The site on the HigA family addiction module antitoxin asks an antibody to handle several kinds of chemistry at once. A cluster of glutamates needs polar partners if it is to give up its water, a valine and a proline offer a small nonpolar patch, and another stretch presents an arginine and a tyrosine.

Target sequence: MTTTGAEGLGGMRVPKDREPTHPGEMLKEEFLVPLGITQREFAERIGVSYVRLNELVNGRRGVTPSTALRLARALGTSSEFWLRGQMVWDLYRALHDEREARALERIRPIAG

Starting antibody Fv: VH: QITLKESGPTLVKPTQTLTLTCTVSGFSLWHSSVHWIRQPPGKALEWLGVIFRLGKKVYNAAFMSRLTITKDNSKNQVVLTMNNMDPVDTATYYCARSYFGVTGLDYWGQGTLVTVSS VL: DIQMTQSPSSLSASVGDRVTITCKASQDIYNQLAWYQQKPGKAPKLLIYDATTRFTGVPDRFSGSGYGTDFTFTISSLQPEDIATYFCQQLQKPPFTFGQGTKLEIK

This is the structural model for those sequences.
């Protein structure tokens, strides 16, 4: 990341001012399309419905632990890769939700 | 407002290399992908390739041996290079955007006609 | 490669008419189809994606239907500003091929 506003999460950075790649976008653009594997073929390979996979690759569905394990097995990645991608996406969205951001500003750390 | 604009030569001689630049505005290449498409006069649109937001490239196999797509996110530019042009490559060339969550090319450039002749 | 066969190649209709255009894919593309409008001398515009989903700002008179290999694009009540060429594109598998287009004219 080129910004100093990224929030660290145990060796993972959550960018504050640049939208991270959704794990579904990562799946489609970095794996399926370049490999010439259709969403239908891949859904069959990992044992999920086409609709569920299509929703994932279009950002309407997130990666669950079950899906992460299936993706990891099929693509030769770790399951952590997919779950970290989902976590970064979710935290980015939450940090840029104006209502949530205002609520978080009101929370005071517990003195220790 | 989101725009894309193709620029480059409108006349190219056979065997020369075509270089077209797509300049984008109103969105970031860090967050969008850009496709190249062409349409020969009176014929169907032909998809040439895409460069994704993270830089991965996918080319139409029919053009892969002579086609290169590159980009510079900070300059808002995507560049098409096509070697060994031939009169059959005469076409209007478009760049177009795709954005995550929309399965399709949501914004297109106006296009530029490239004529390949002696 | 997946071929997209579009029909008809041209069409004349009156204002207020219901207009239909079809695309057939040479293999199953599920819902991975987009419809575009291109007016003469203008950039193409996305109308429908995922076969049935209207893109932002697109009037309700434009709709898409179909799944698998057979797809239909409909203008429920043709308006004068709808004079254009319409074409489909499959997004299932590269190369992301297009139909040959349908030129729509007003009688």
């Amino acid at each position: 990341m080129t910004t100093t506003g990224a929030e660290g999460l145990g060796g993972m950075r959550v960018p504050k001012d640049r939208e991270p790649t959704h794990p579904g976008e990562m799946l489609k653009e970095e794996f399926l399309v370049p490999l010439g594997i259709t969403q239908r073929e891949f859904a069959e390979r990992i044992g999920v419905s086409y609709v569920r996979l299509n929703e994932l690759v279009n950002g309407r569905r997130g990666v669950t632990p079950s899906t992460a394990l299936r993706l990891a097995r099929a693509l030769g990645t770790s399951s952590e890769f997919w779950l970290r991608g989902q976590m970064v996406w979710d935290l980015y969205r939450a940090l840029h939700d104006e209502r949530e951001a205002r609520a978080l500003e009101r929370i005071r750390p517990i003195a220790g | 407002q989101i725009t894309l604009k193709e620029s480059g030569p409108t006349l190219v001689k056979p065997t020369q290399t075509l270089t077209l630049t797509c300049t984008v505005s109103g969105f970031s290449l860090w967050h969008s992908s850009v496709h190249w498409i062409r349409q020969p006069p009176g014929k169907a649109l032909e998809w040439l390739g895409v460069i994704f937001r993270l830089g991965k490239k996918v080319y139409n196999a029919a053009f892969m041996s002579r086609l290169t797509i590159t980009k510079d996110n900070s300059k808002n530019q995507v560049v098409l290079t096509m070697n060994n042009m031939d009169p059959v490559d005469t076409a209007t060339y478009y760049c177009a955007r795709s954005y995550f969550g929309v399965t399709g090319l949501d914004y297109w450039g106006q296009g530029t006609l490239v004529t390949v002749s002696s | 490669d997946i071929q997209m066969t579009q029909s008809p190649s041209s069409l004349s209709a009156s204002v207020g008419d219901r207009v239909t255009i079809t695309c057939k894919a040479s293999q199953d593309i599920y819902n991975q189809l987009a419809w575009y409008q291109q007016k003469p001398g203008k950039a193409p515009k996305l109308l429908i994606y995922d076969a049935t989903t209207r893109f932002t700002g697109v009037p309700d008179r434009f709709s898409g239907s179909g799944y698998g290999t057979d797809f239909t694009f409909t203008i429920s009540s043709l308006q004068p500003e709808d004079i254009a060429t319409y074409f489909c594109q499959q997004l299932q598998k590269p190369p992301f091929t297009f139909g040959q287009g349908t030129k729509l004219e007003i009688k």

All structures and binding effects described here were computed, and none was measured. Numbering runs sequentially along each chain, not by an antibody scheme, and antibody residues are marked heavy or light.

## Light Q92N

Light Q92, in CDR-L3, rested against target T38, and the mutation shortened it by one methylene. Predicted affinity was higher, so this mutant became the best design so far. The asparagine still met T38, while the hydrogen bond from heavy T103 to target N58 and the salt bridge from light D28 to target R40 disappeared. These contacts did not explain the gain.

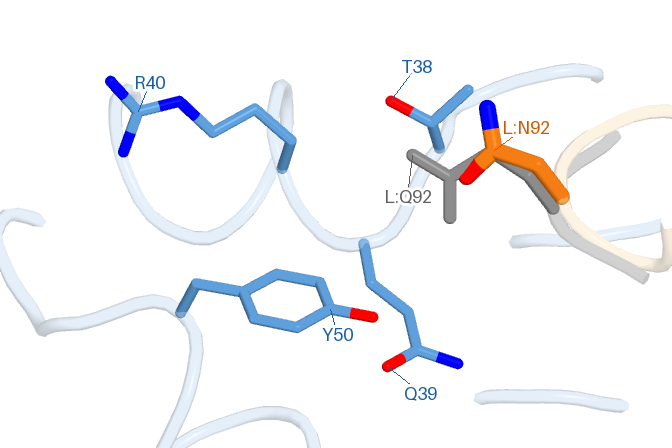
Light Q92N near target T38, Q39, R40 and Y50, with the old side chain gray, the new one orange and target residues blue. Here and below, any dashes link polar atoms that lie close in one sampled model; the text goes by what most predictions agree on, which may be fewer bonds.

## Heavy F100S

Serine replaced heavy F100, whose ring reached from CDR-H3 to lie against target H22, E25, N58 and G59. The mutation was predicted to destabilize the complex severely and was not kept. The antibody could no longer be placed reliably on the target. A small hydroxyl side chain probably could not fill the space that the ring had occupied.

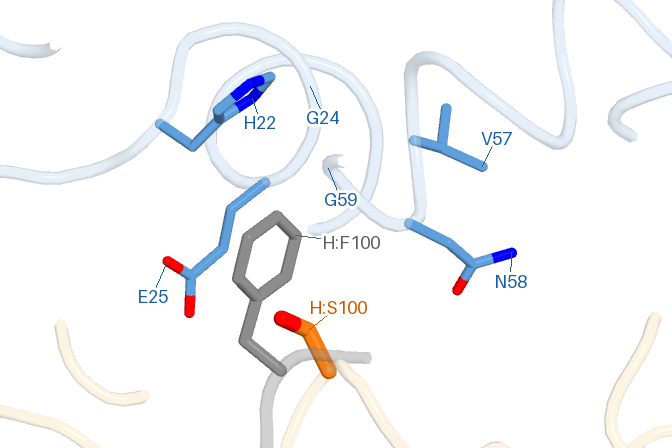
Heavy F100S, overlaid on the earlier design's pose, with target H22, E25, N58 and G59.

## Heavy K56R and light Y30F

This mutant paired two conservative mutations. Heavy K56, in CDR-H2, touched target E30 and P34, while light Y30, in CDR-L1, lay against target R40 and Y50 and hydrogen-bonded to R40. The mutant was predicted to bind more weakly, and both mutations were dropped.

Heavy R56 added a salt bridge to target E30, and heavy T103 regained its bond to target N58, but heavy L54 lost touch with E30. Light F30 kept both neighbours but, lacking the hydroxyl, gave up the hydrogen bond. Either mutation could have been responsible.

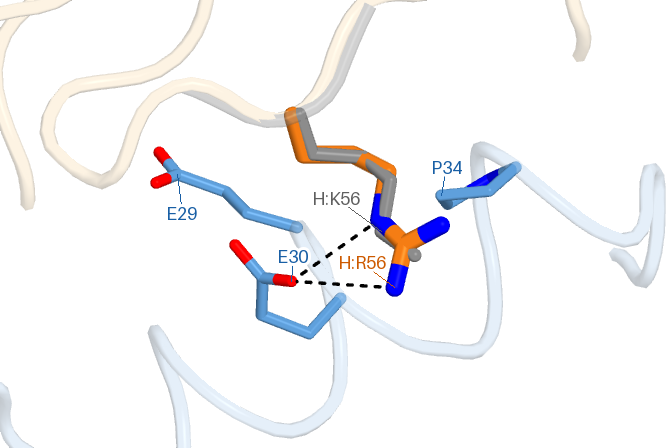
Heavy K56R beside target E29, E30 and P34.

## Heavy L54W

Heavy L54, a CDR-H2 leucine nestled against target M26 and E30, became tryptophan. Predicted affinity was lower, and the leucine stayed. The indole traded those contacts for a hydrogen bond to target T21. Heavy K56 gained polar bonds to target E30, as did heavy T103 to target N58, but heavy R53 lost its hydrogen bond to the backbone of target E19. The bulky ring may have disturbed the neighbouring arginine.

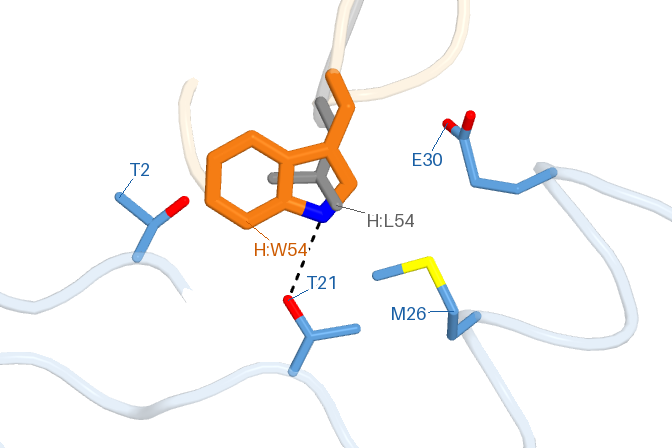
Heavy L54W with target T21, M26 and E30.

## Heavy H31G

In CDR-H1, heavy H31 leaned on target R18 and E19, and glycine removed its side chain. Predicted affinity was essentially unchanged, and the histidine was retained. The glycine made no lasting contact, while heavy T103 again bonded to target N58. The histidine's contacts seemed to contribute little overall.

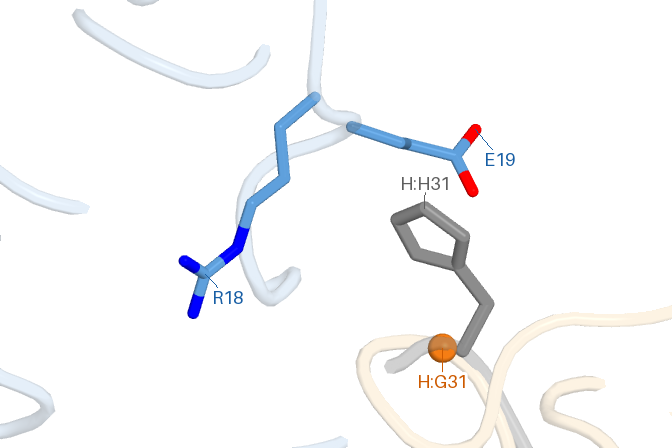
Heavy H31G next to target R18 and E19.

## Heavy R53Y and light N31W

Aromatic residues went in at two polar positions. Heavy R53, in CDR-H2, formed a salt bridge with target E25, hydrogen-bonded to the E19 backbone and touched T21. Light N31, in CDR-L1, hydrogen-bonded to target Y50. Together the mutations were predicted to destabilize the complex greatly, and neither was kept. No dependable binding geometry emerged. Losing the charge pair or crowding target Y50 could each have contributed.

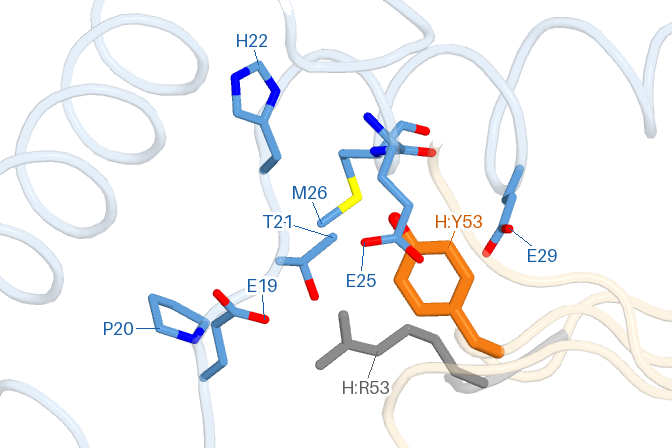
Heavy R53Y, superimposed on the earlier design's pose, with target E19, T21, E25 and E29.

## Heavy R53H

Here heavy R53 alone changed, putting histidine where arginine had engaged target E19, T21 and E25. This mutant was predicted to bind far more weakly and was set aside. Its position on the target was too uncertain for contacts to be read. Histidine is shorter and mostly neutral, so it probably could not both pair with the glutamate and reach the backbone. The earlier tyrosine also lacked the positive charge.

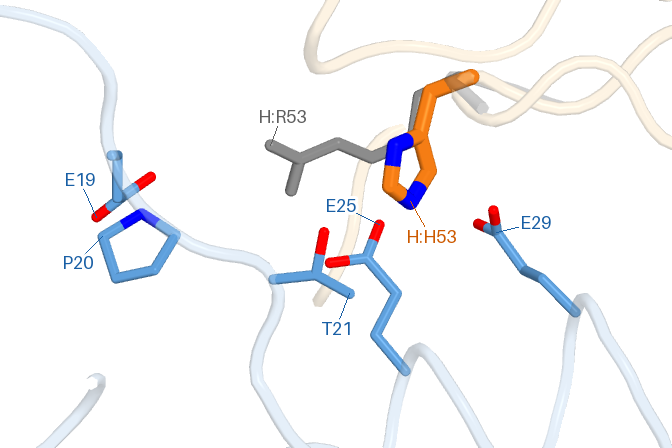
Heavy R53H among target E19, P20, T21, E25 and E29.

## Heavy L54F

Phenylalanine took the place of heavy L54 against target M26 and E30. The mutation was predicted to destabilize the complex, so leucine remained. The ring kept both contacts and added target T21, heavy F52 reached target P34, and heavy K56 gained polar bonds to target E30. As with tryptophan, however, heavy R53 lost its bond to the target E19 backbone. That shared loss suggested that an aromatic ring here cost the arginine more than the added contacts repaid.

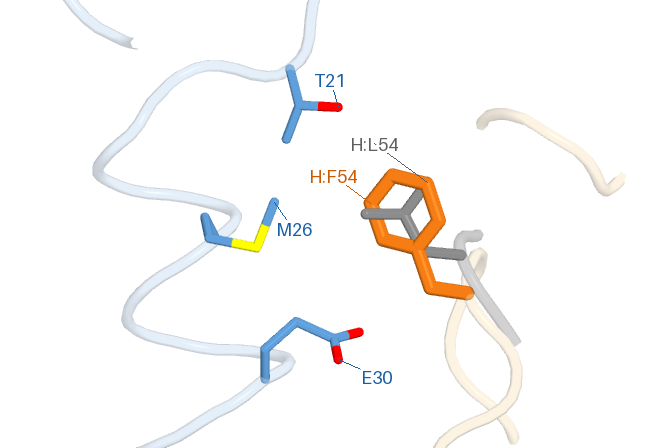
Heavy L54F beside target T21, M26 and E30.

## Light Y30E and light P94F

Glutamate replaced light Y30 beside target R40 and Y50, and phenylalanine replaced light P94, which sat against target V33 from CDR-L3. Predicted affinity was much lower, and the pair was discarded. The modelling settled on no trustworthy arrangement. Exchanging a rigid proline for a large ring may have reshaped the loop, or the glutamate may have been unfavorable near acidic light D28, but the effects could not be separated.

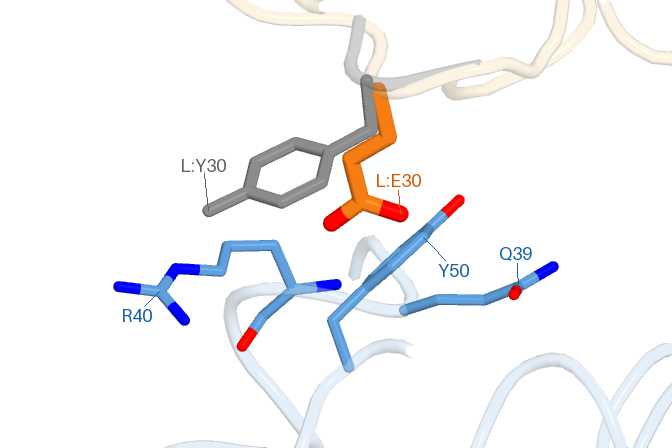
Light Y30E, placed on the earlier design's pose, with target Q39, R40 and Y50.

## Heavy Y99F

Heavy Y99, in CDR-H3, only grazed target E19, and this mutation removed its hydroxyl. The mutant was predicted to bind about as tightly as the best design so far and was not adopted. The phenylalanine had no persistent target partner, although heavy T103 recovered its bond to target N58. The hydroxyl appeared dispensable.

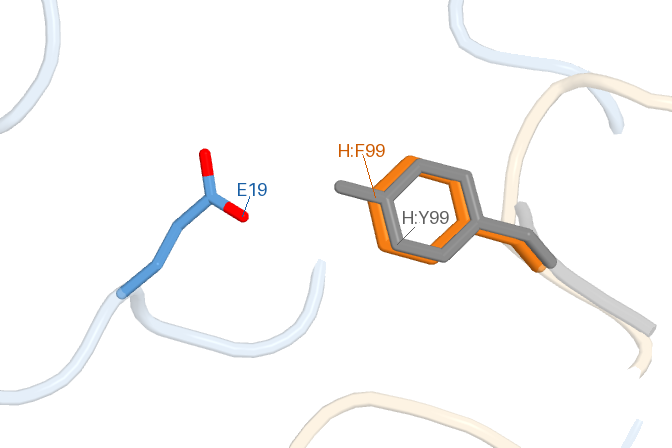
Heavy Y99F near target E19.

## Light Q32H

Light Q32, in CDR-L1, hydrogen-bonded to target Y50 before it was changed to histidine. Predicted affinity fell sharply, and glutamine was retained. With no reliable model of the bound mutant, the cause remained uncertain. A rigid imidazole may have fitted poorly in a space that suited a flexible amide.

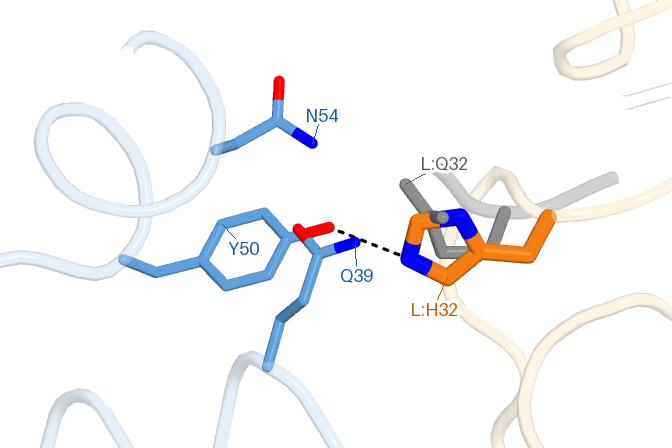
Light Q32H with target Q39, Y50 and N54.

## Light K93T

Threonine was substituted for light K93, a CDR-L3 residue lying against target T38. The mutation was predicted to destabilize the complex strongly and went no further. The binding geometry became uncertain, which the lysine's modest contact did not readily explain. A short, beta-branched residue might have altered the loop just before light P94.

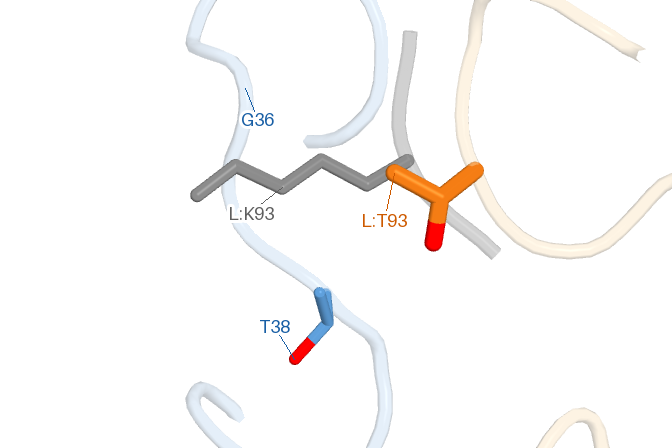
Light K93T near target G36 and T38.

## Light Y30S

Light Y30, which bonded to target R40 and covered both R40 and Y50, was trimmed to serine. The mutant was predicted to bind more tightly and became the best design so far. Serine still touched target Y50, while target R40 regained its salt bridge with light D28 and formed a hydrogen bond with light Y67, a framework residue. Removing the ring probably gave the arginine room to reach these partners.

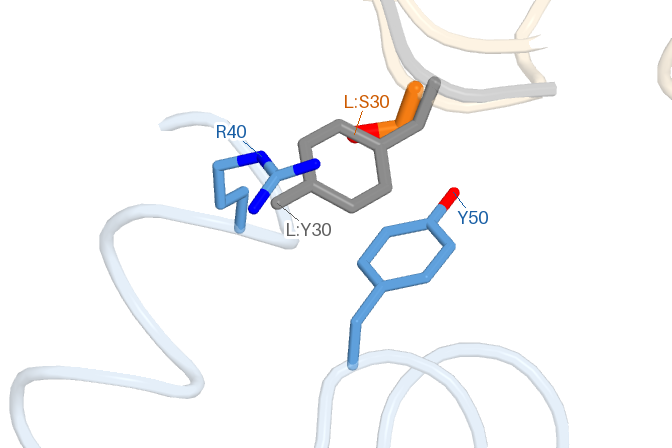
Light Y30S beside target R40 and Y50.

## Heavy Y99R and light N92T

Arginine replaced heavy Y99, which skimmed target E19, and threonine replaced light N92, which rested on target T38. The pair was predicted to stabilize the complex, and both were carried forward. Heavy R99 held no steady contact, light T92 only brushed target T38, and light Q32 lost its bond to target Y50, so the contacts did not account for the gain. Longer-range attraction between the arginine and the target's glutamates was plausible, but neither mutation was tested alone.

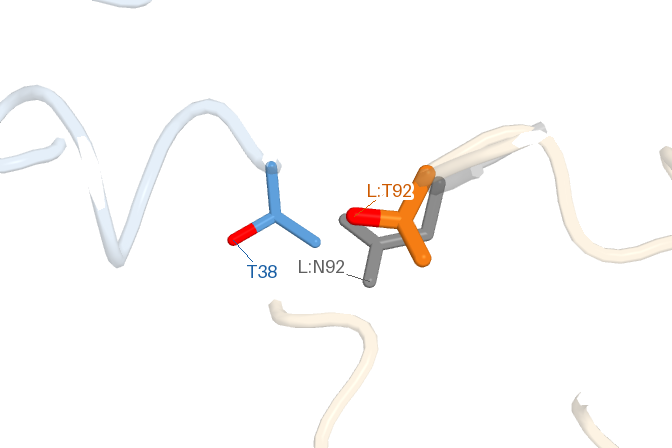
Light N92T next to target T38.

## Light S30Y

Light S30, by now hydrogen-bonded to target R40 as well as touching Y50, was returned to tyrosine. Predicted affinity was lower, so serine stayed. The ring lay against both target residues without bonding to R40, which also lost its hydrogen bond with light Y67 and its close packing with light D28. Target Y50 regained its bond with light Q32 but lost packing with light N31. This again suggested that a ring kept the arginine from better partners.

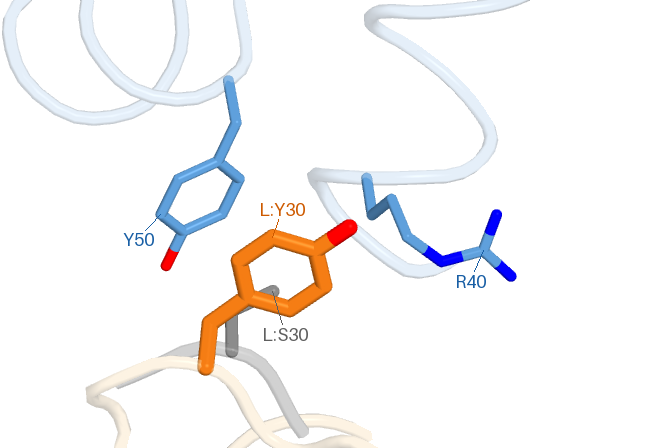
Light S30Y with target R40 and Y50.

## The best design and what the target favors

The best design overall differed from the start by heavy Y99R, light Y30S and light Q92T. It was predicted to bind far more tightly than the start, with a confidently modelled interface.

Its sequence: VH: QITLKESGPTLVKPTQTLTLTCTVSGFSLWHSSVHWIRQPPGKALEWLGVIFRLGKKVYNAAFMSRLTITKDNSKNQVVLTMNNMDPVDTATYYCARSRFGVTGLDYWGQGTLVTVSS VL: DIQMTQSPSSLSASVGDRVTITCKASQDISNQLAWYQQKPGKAPKLLIYDATTRFTGVPDRFSGSGYGTDFTFTISSLQPEDIATYFCQQLTKPPFTFGQGTKLEIK

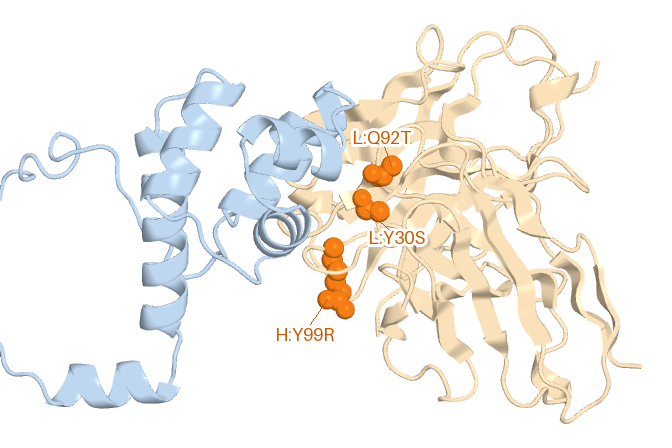
The whole final complex, with the target pale blue, the antibody pale orange and side chains that differ from the start as orange spheres.

On the heavy chain, the predictions favored arginine at 53 to engage target E25 and the E19 backbone, phenylalanine at 100 against target H22, E25, N58 and G59, and leucine over an aromatic ring at 54. Heavy F52 and V58, with light P94 and F96, supplied nonpolar cover for target V33, although none was varied alone. Heavy 31 and 99 tolerated change.

On the light chain, they favored a small serine at 30, leaving target R40 accessible to light D28 and Y67, along with glutamine at 32 near target Q39 and lysine at 93 against target T38. They argued against replacing heavy R53, shrinking heavy F100 or light K93, and placing rings at heavy 54, light 30 or light 32, even where a larger side chain touched more of the target.